# Designing an antibody Fv against the oxoglutarate dehydrogenase inhibitor

The target is the oxoglutarate dehydrogenase inhibitor of Tetrasphaera australiensis, or possibly one domain of it: MAPADRPWLEIDGDRYPLIGPTTVLGRDTGASIILDDANISRRHCEIRVTADGPHLVARIKDLGSTNGTWVNGGRADSLLLKTGDRITIGQTALIFHAGRR

The starting Fv, with heavy (H:) and light (L:) chains each numbered sequentially: VH: DVQLQESGPSLVKPSQTLSLTCSVTGDSVTSGKSSWIRKFPGNRLEYMGYVAKSGVLMYNPSLKSRISITRDTSKNQYYLDLNSVTTEDTATYYCANGNDLYWGQGTLVTVSA VL: DIVLTQSPATLSVTPGNSVSLSCRASQSVLEFLHWYQQKSHESPRLLIKYASQSISGIPSRFSGSGSGTDFTLSINSVETEDFGMYFCQQTLLFPFTFGGGTKLEIK

Every structure and effect on binding described here comes from a prediction model, not from measurement.

## Design 1

What happens when the starting design takes H:Ala52 to Leu in CDR-H2 and L:Leu93 to Asn in CDR-L3?

Result: The calculation strongly disfavors the pair and finds no reliable binding pose. H:Ala52 only grazes target Asp14 and Tyr16, while L:Leu93 rests against target Pro3 and Ile19. Leucine may crowd the first site, or polar asparagine may suit the nonpolar second site poorly. The starting design remains the current lead.

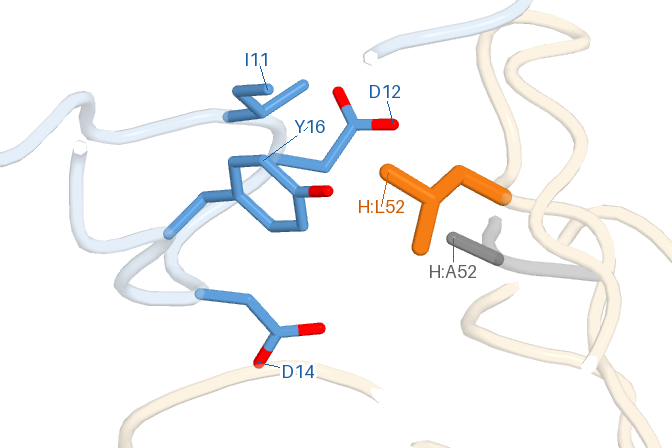
H:Ala52 to Leu near target Ile11, Asp12, Asp14 and Tyr16, with the old side chain gray, the new one orange and target residues blue. Throughout, dashed lines are the polar contacts of just the one model drawn; some don't hold up in repeat predictions, and the text doesn't count them.

## Design 2

How does CDR-H2 respond to H:Lys53 to Phe together with H:Ser54 to Val?

Result: The modelled interface deteriorates sharply. Phenylalanine, like the lysine before it, hardly reaches target Asp12. Valine packs against that aspartate, which serine only brushed, and H:Tyr50 gains a hydrogen bond to target Tyr16. Despite these gains, replacing a positive charge and a hydroxyl with hydrophobic groups probably leaves the acidic residue in poor surroundings.

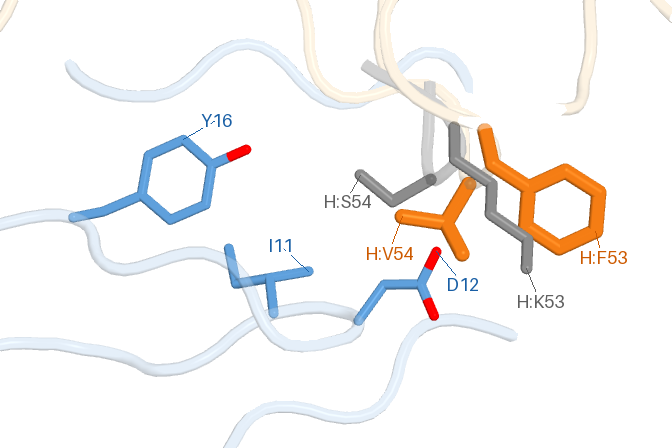
H:Ser54 to Val and H:Lys53 to Phe, with target Ile11, Asp12 and Tyr16.

## Design 3

In the same loop, what comes of H:Lys53 to Arg and H:Gly55 to Leu?

Result: This design outperforms the current lead in silico. Arginine forms a salt bridge with target Asp12, which lysine barely reached, perhaps helped by its longer, forked side chain. Leucine keeps glycine's backbone hydrogen bond to target Asp36 and adds packing against that residue. Either change could account for the gain, and both carry forward in the new lead.

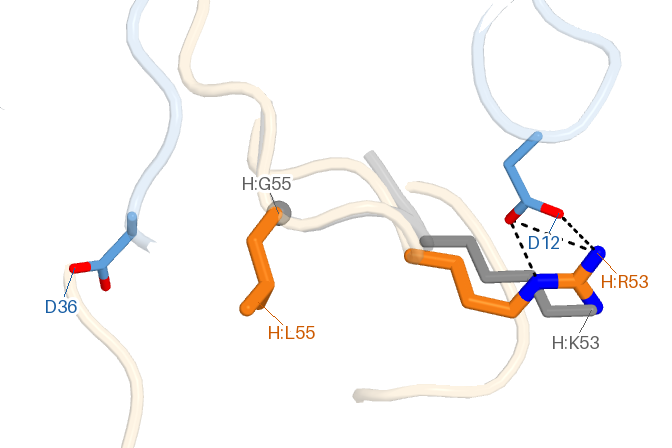
H:Gly55 to Leu and H:Lys53 to Arg, with target Asp12 and Asp36.

## Design 4

Turning to the light chain, how do L:Leu30 to Gln in CDR-L1 and L:Leu93 to Tyr fare?

Result: They are predicted to diminish binding greatly. Glutamine still lies against target Ala4. Tyrosine retains leucine's contacts with target Pro3 and Ile19, reaches Pro17 and hydrogen-bonds to the Pro3 backbone, and H:Tyr59 gains packing on target Ile34. However, L:Leu92 loses target Ala4 and H:Val56 loses target Ile33. The large ring may be making its contacts at the expense of others.

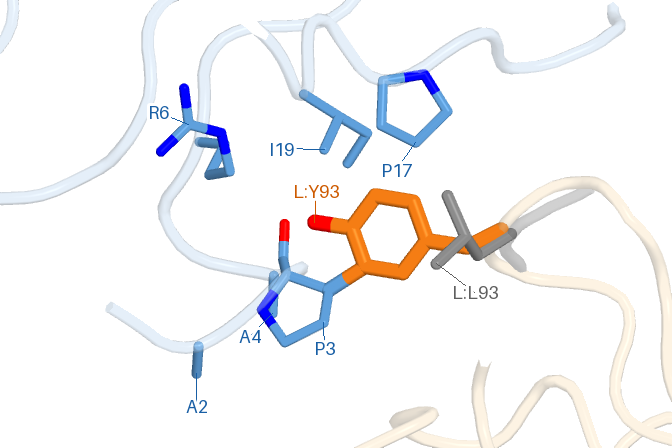
L:Leu93 to Tyr, with target Ala2, Pro3, Ala4, Arg6, Pro17 and Ile19.

## Design 5

What is the effect of H:Leu57 to Phe in CDR-H2, paired with L:Ser28 to Ala in CDR-L1?

Result: The design underperforms in silico. Phenylalanine preserves the backbone hydrogen bond and packing with target Ile34 and extends to Asp36. Alanine, like serine, just skims target Ala4. H:Ser54 and H:Tyr59 also pick up packing on target Asp12 and Ile34, respectively, so the contacts offer no clear reason for the decline.

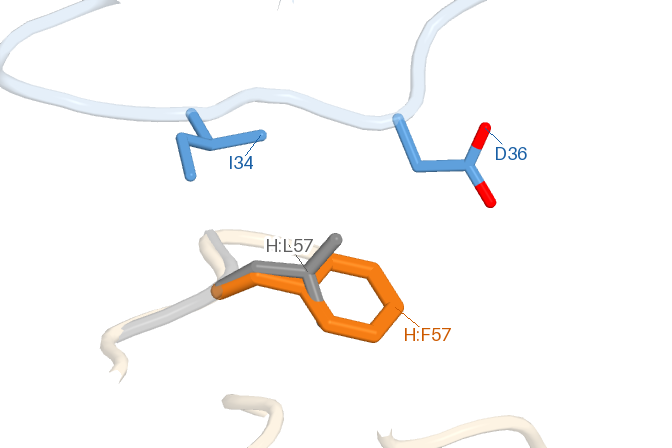
H:Leu57 to Phe, with target Ile34 and Asp36.

## Design 6

Suppose H:Leu55 goes to Phe while L:Phe32, in CDR-L1, goes to Leu. What follows?

Result: Predicted binding is essentially unchanged. At H:55, phenylalanine makes the same backbone hydrogen bond and packing with target Asp36 as leucine. At L:32, leucine scarcely meets target Arg15, against which the ring had packed. Both substitutions may be tolerated, or their effects may cancel. Design 3 stays the current lead.

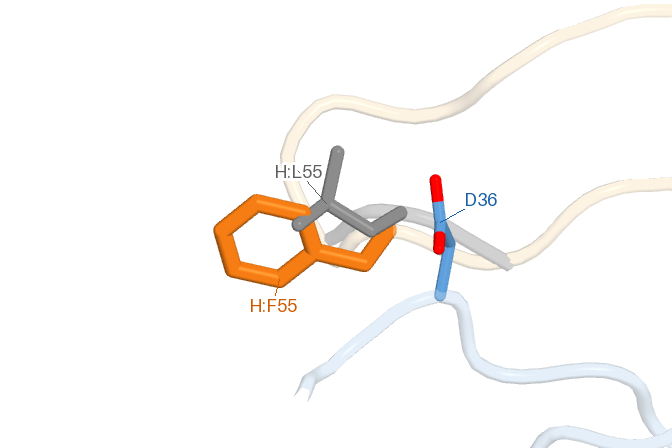
H:Leu55 to Phe, with target Asp36.

## Design 7

What does the model make of H:Met58 to Arg in CDR-H2 with L:Phe32 to Ser?

Result: The combination is heavily disfavored by the calculation. Arginine packs against target Tyr16, which methionine only grazed, and H:Ser54 and H:Tyr59 gain packing as in design 5. But serine gives up the contact with target Arg15, and H:Val56 loses target Ile33 and Leu35. Since weakening the Arg15 contact cost nothing overall in design 6, the disturbed hydrophobic packing around H:Val56 may matter more.

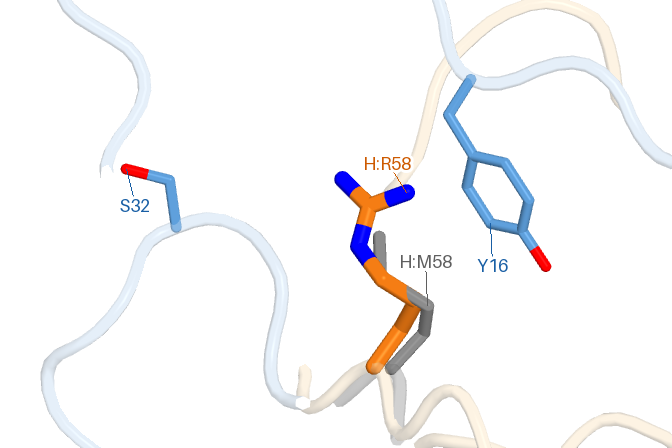
H:Met58 to Arg, with target Tyr16 and Ser32.

## Design 8

How does H:Leu55 to Arg work alongside H:Leu57 to Phe?

Result: The modelled interface deteriorates. Arginine keeps leucine's interactions with target Asp36 and adds a hydrogen bond to its backbone, but forms no salt bridge. Phenylalanine again holds target Ile34 and spreads onto Asp36. Its presence in both this design and design 5 casts suspicion on a ring at H:57, though neither tests it alone.

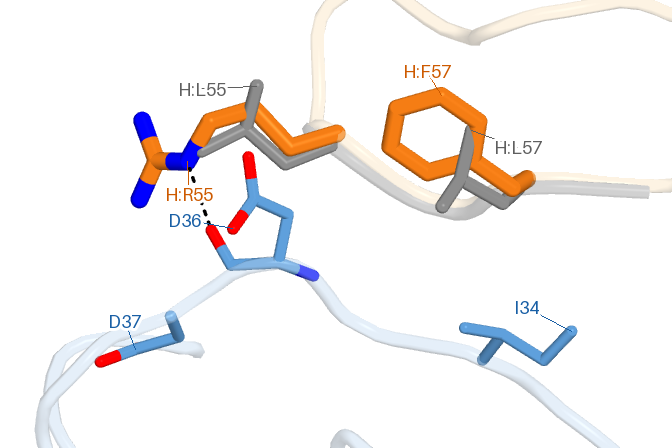
H:Leu55 to Arg and H:Leu57 to Phe, with target Ile34, Asp36 and Asp37.

## Design 9

Back on the light chain, where do L:Leu30 to Arg and L:Leu93 to Phe take the design?

Result: It underperforms badly in silico. Arginine maintains the packing on target Ala4 but brings a positive charge close to target Arg15, a likely source of repulsion. Phenylalanine keeps target Ile19 and trades Pro3 for Pro17, and L:Leu92 loses Pro3 too. As in design 4, a ring at L:93 coincides with L:Leu92 losing part of its hold on the target's N-terminal helix.

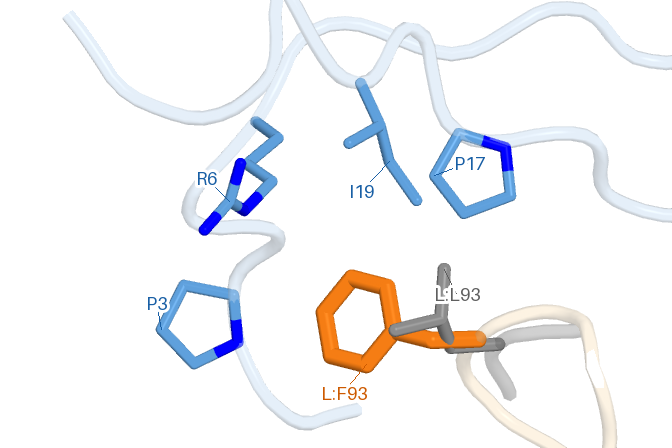
L:Leu93 to Phe, with target Pro3, Arg6, Pro17 and Ile19.

## Design 10

What happens with H:Lys33 to Arg in CDR-H1 and L:Gln53 to Glu in CDR-L2?

Result: A steep drop in binding is predicted. Arginine retains the salt bridge to target Asp14, and glutamate forms one with target Arg15, where glutamine had no lasting contact. Yet the pose shifts. H:Ser54 gains hydrogen bonds to target Asp12 and takes over the Asp36 backbone bond from H:Leu55, while H:Val56 loses target Ile11 and Tyr16. The new polar contacts apparently do not repay the disruption of CDR-H2.

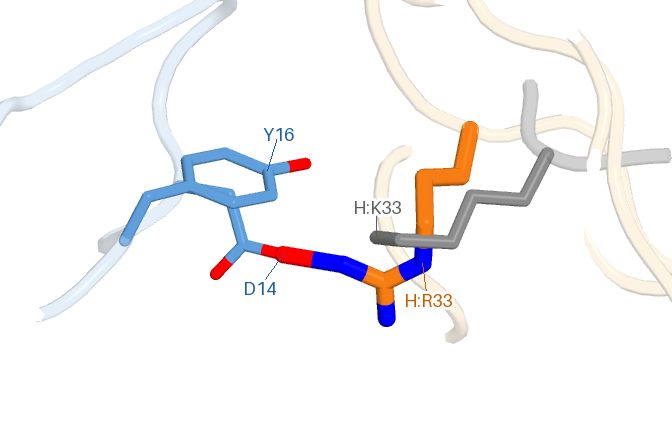
H:Lys33 to Arg, with target Asp14 and Tyr16.

## Design 11

And if H:Lys33 goes to Asn, with H:Ser54 to Arg?

Result: The calculation disfavors this by a wide margin, giving no trustworthy pose. Neutral asparagine cannot replace lysine's salt bridge to target Asp14. In the current lead, H:Ser54 lightly touches target Ile11, Asp12, Tyr16 and Leu35, a space that may be too confined for arginine. Either substitution could be responsible.

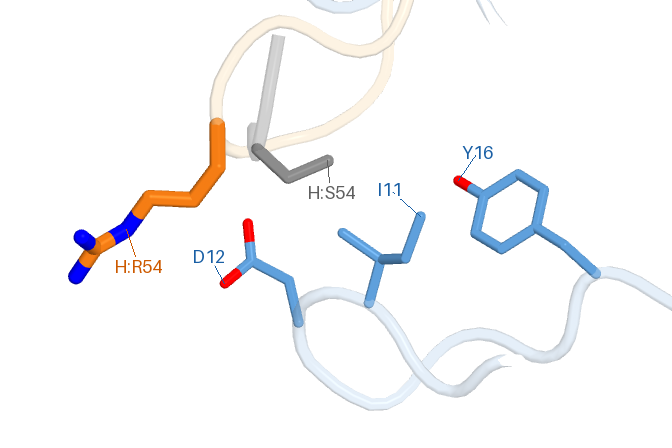
H:Ser54 to Arg, with target Ile11, Asp12 and Tyr16.

## Design 12

What do L:Ser28 to Gly and L:Leu93 to Pro do together?

Result: The pair is predicted to boost binding. Glycine, like serine, only brushes target Ala4. Proline keeps target Pro3 and lets go of Ile19, while neighboring L:Leu92 gains target Pro17. H:Ser54 and H:Tyr59 also pack on target Asp12 and Ile34, although that happened in disfavored designs too.

Proline may hold CDR-L3 in a useful shape, and glycine may free CDR-L1 to adjust, but their contributions cannot be separated. Both carry forward in the new lead.

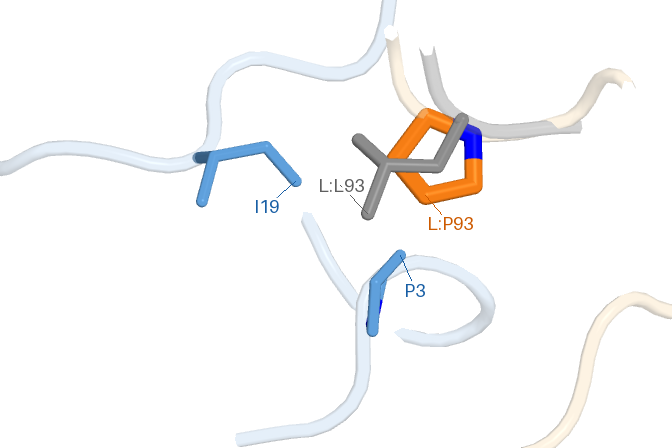
L:Leu93 to Pro, with target Pro3 and Ile19.

## Design 13

On this background, how do L:Leu30 to Thr and, in CDR-L3, L:Leu92 to Tyr perform?

Result: The modelled interface deteriorates severely. Threonine still meets target Ala4. L:Leu92 spans target Pro3, Ala4, Arg15 and Pro17, whereas tyrosine keeps only Ala4 and Pro17 and adds a hydrogen bond to the Ala4 backbone. L:Gln27 and L:Pro93 lose target Pro3, and H:Leu55 loses its packing on target Asp36. The hydrogen bond seems poor compensation for this widespread loosening.

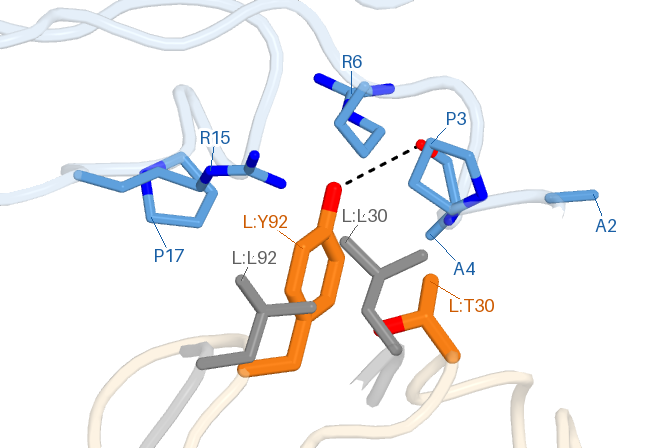
L:Leu92 to Tyr and L:Leu30 to Thr, with target Ala2, Pro3, Ala4, Arg6, Arg15 and Pro17.

## Design 14

What follows from H:Tyr59 to Ala in CDR-H2 plus L:Gly28 to Ala?

Result: This design falls far below the current lead in silico, and the model cannot place it confidently. Alanine at H:59 removes the ring that packs against target Ile34. L:Gly28 barely meets target Ala4, and design 5 kept its pose with alanine there. The missing tyrosine is therefore the likelier cause, though glycine's flexibility may also count.

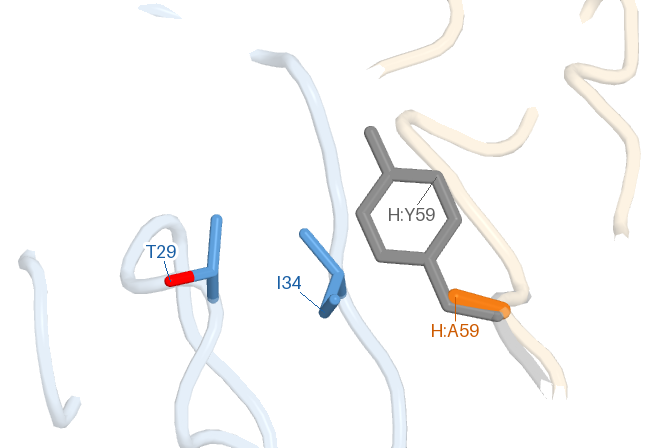
H:Tyr59 to Ala, overlaid on the current lead's pose, with target Thr29 and Ile34.

## Design 15

How does the Fv respond to H:Leu57 to Thr and L:Leu92 to Met?

Result: Predicted binding diminishes drastically, with no dependable pose. H:Leu57 both hydrogen-bonds through its backbone to target Ile34 and packs against it, and shorter, more polar threonine may cover that isoleucine poorly. Flexible methionine may not reproduce leucine's fit among target Pro3, Ala4, Arg15 and Pro17. Without a pose, both explanations are tentative.

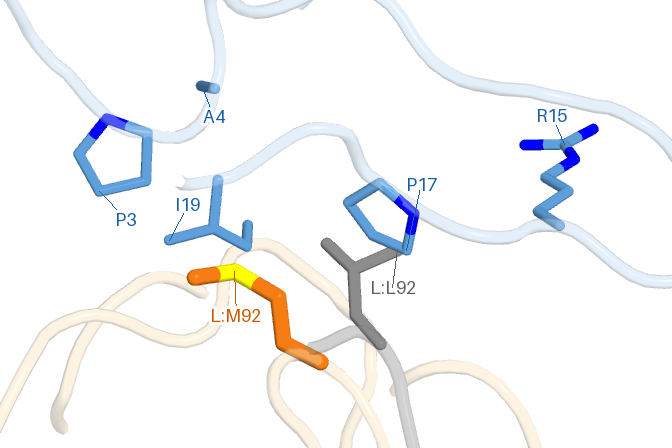
L:Leu92 to Met, with target Pro3, Ala4, Arg15, Pro17 and Ile19.

## Design 16

What about H:Ser54 to Arg, this time with L:Gly28 to Phe?

Result: The calculation strongly disfavors the design and settles on no convincing pose. H:Ser54 packs on target Asp12, so a positive charge might seem attractive there. But arginine accompanies a lost pose here and in design 11, and valine was disfavored in design 2, which suggests little room. Phenylalanine could also crowd the site near target Ala4.

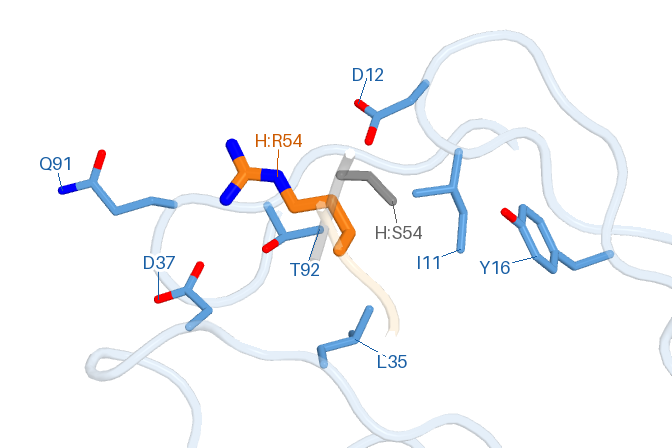
H:Ser54 to Arg, with target Ile11, Asp12, Tyr16, Leu35, Asp37, Gln91 and Thr92.

## Design 17

What happens when H:Lys33 to Arg is combined with L:Leu92 to Phe?

Result: The modelled interface deteriorates markedly. Phenylalanine keeps leucine's contacts with target Pro3, Ala4, Arg15 and Pro17. Arginine, however, loses the salt bridge to target Asp14 and makes no stable contact. In design 10 it kept that bridge, but in a shifted pose, so this site probably depends on lysine's shape as well as its charge.

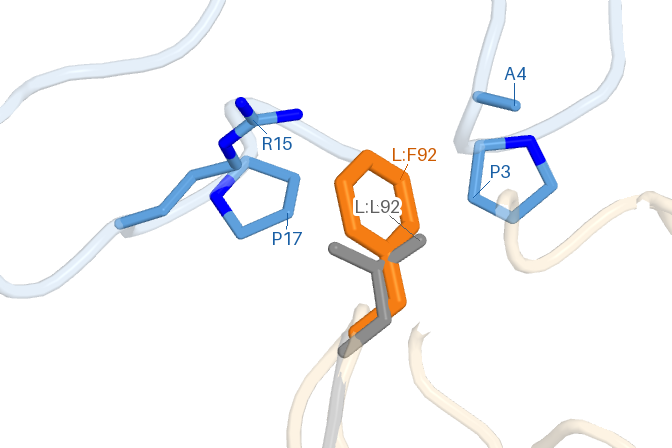
L:Leu92 to Phe, with target Pro3, Ala4, Arg15 and Pro17.

## Design 18

How do H:Leu57 to Tyr and L:Leu92 to Ile compare with the current lead?

Result: They underperform in silico. Tyrosine keeps the backbone hydrogen bond and packing with target Ile34 and reaches Asp36, just as phenylalanine did. Isoleucine holds target Ala4 and Arg15 but loses Pro3 and Pro17. Although it matches leucine in size, its branch sits closer to the backbone, which may spoil the fit against the prolines.

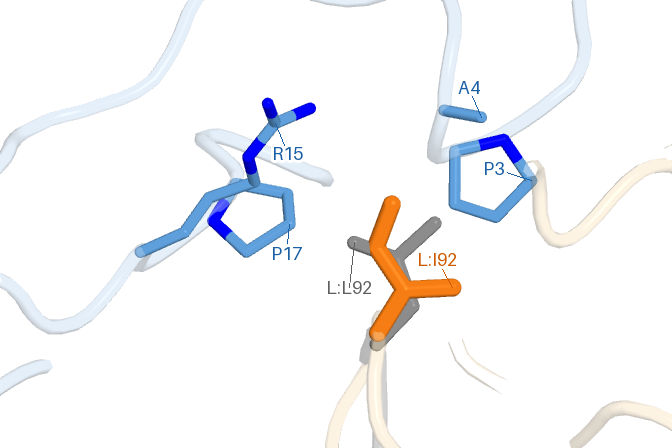
L:Leu92 to Ile, with target Pro3, Ala4, Arg15 and Pro17.

## What the target wants from a binder

Design 12 is the best overall, with a confidently modelled interface that far outperforms the start in silico. It carries H:Lys53 to Arg, H:Gly55 to Leu, L:Ser28 to Gly and L:Leu93 to Pro.

Its sequence: VH: DVQLQESGPSLVKPSQTLSLTCSVTGDSVTSGKSSWIRKFPGNRLEYMGYVARSLVLMYNPSLKSRISITRDTSKNQYYLDLNSVTTEDTATYYCANGNDLYWGQGTLVTVSA VL: DIVLTQSPATLSVTPGNSVSLSCRASQGVLEFLHWYQQKSHESPRLLIKYASQSISGIPSRFSGSGSGTDFTLSINSVETEDFGMYFCQQTLPFPFTFGGGTKLEIK

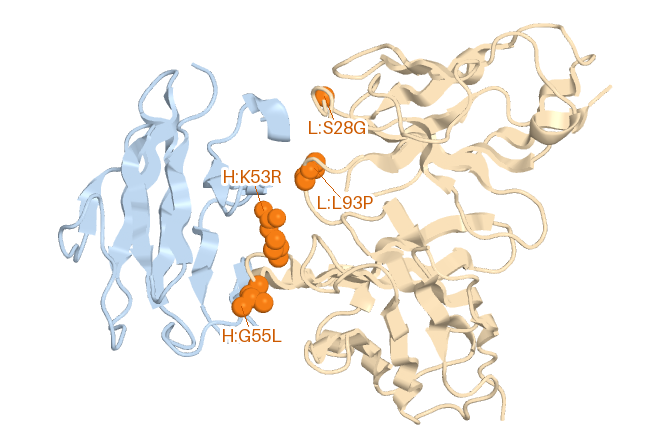
The final complex, with the target pale blue, the binder pale orange and side chains that differ from the start as orange spheres.

Because substitutions came in pairs, preferences at single positions are inferences. On the heavy chain, the predictions favor positive partners for the target's acids: H:Lys33 for Asp14 and H:Arg53 for Asp12, with a small serine at H:54. H:Leu55 and H:Leu57 make backbone hydrogen bonds to target Asp36 and Ile34, and phenylalanine appears tolerable at H:55. Hydrophobic packing comes from H:Val56 against target Ile11, Tyr16, Ile33 and Leu35, and from H:Leu57 and H:Tyr59 against Ile34.

On the light chain, the predictions favor compact, mostly nonpolar side chains around the target's N-terminal helix. L:Leu92 spans target Pro3, Ala4, Arg15 and Pro17, with L:Pro93 and L:Gln27 on Pro3, L:Leu30 on Ala4 and a glycine at L:28. L:Phe32 covers target Arg15, though leucine may serve.

The calculations argue against replacing H:Lys33 or L:Leu92, even conservatively, and against enlarging H:Ser54 or trimming H:Tyr59. They also disfavor designs with aromatic rings at H:57 or L:93, or with polar or charged residues at L:30. Above all, they do not reward an extra hydrogen bond or salt bridge that comes at the cost of the existing packing.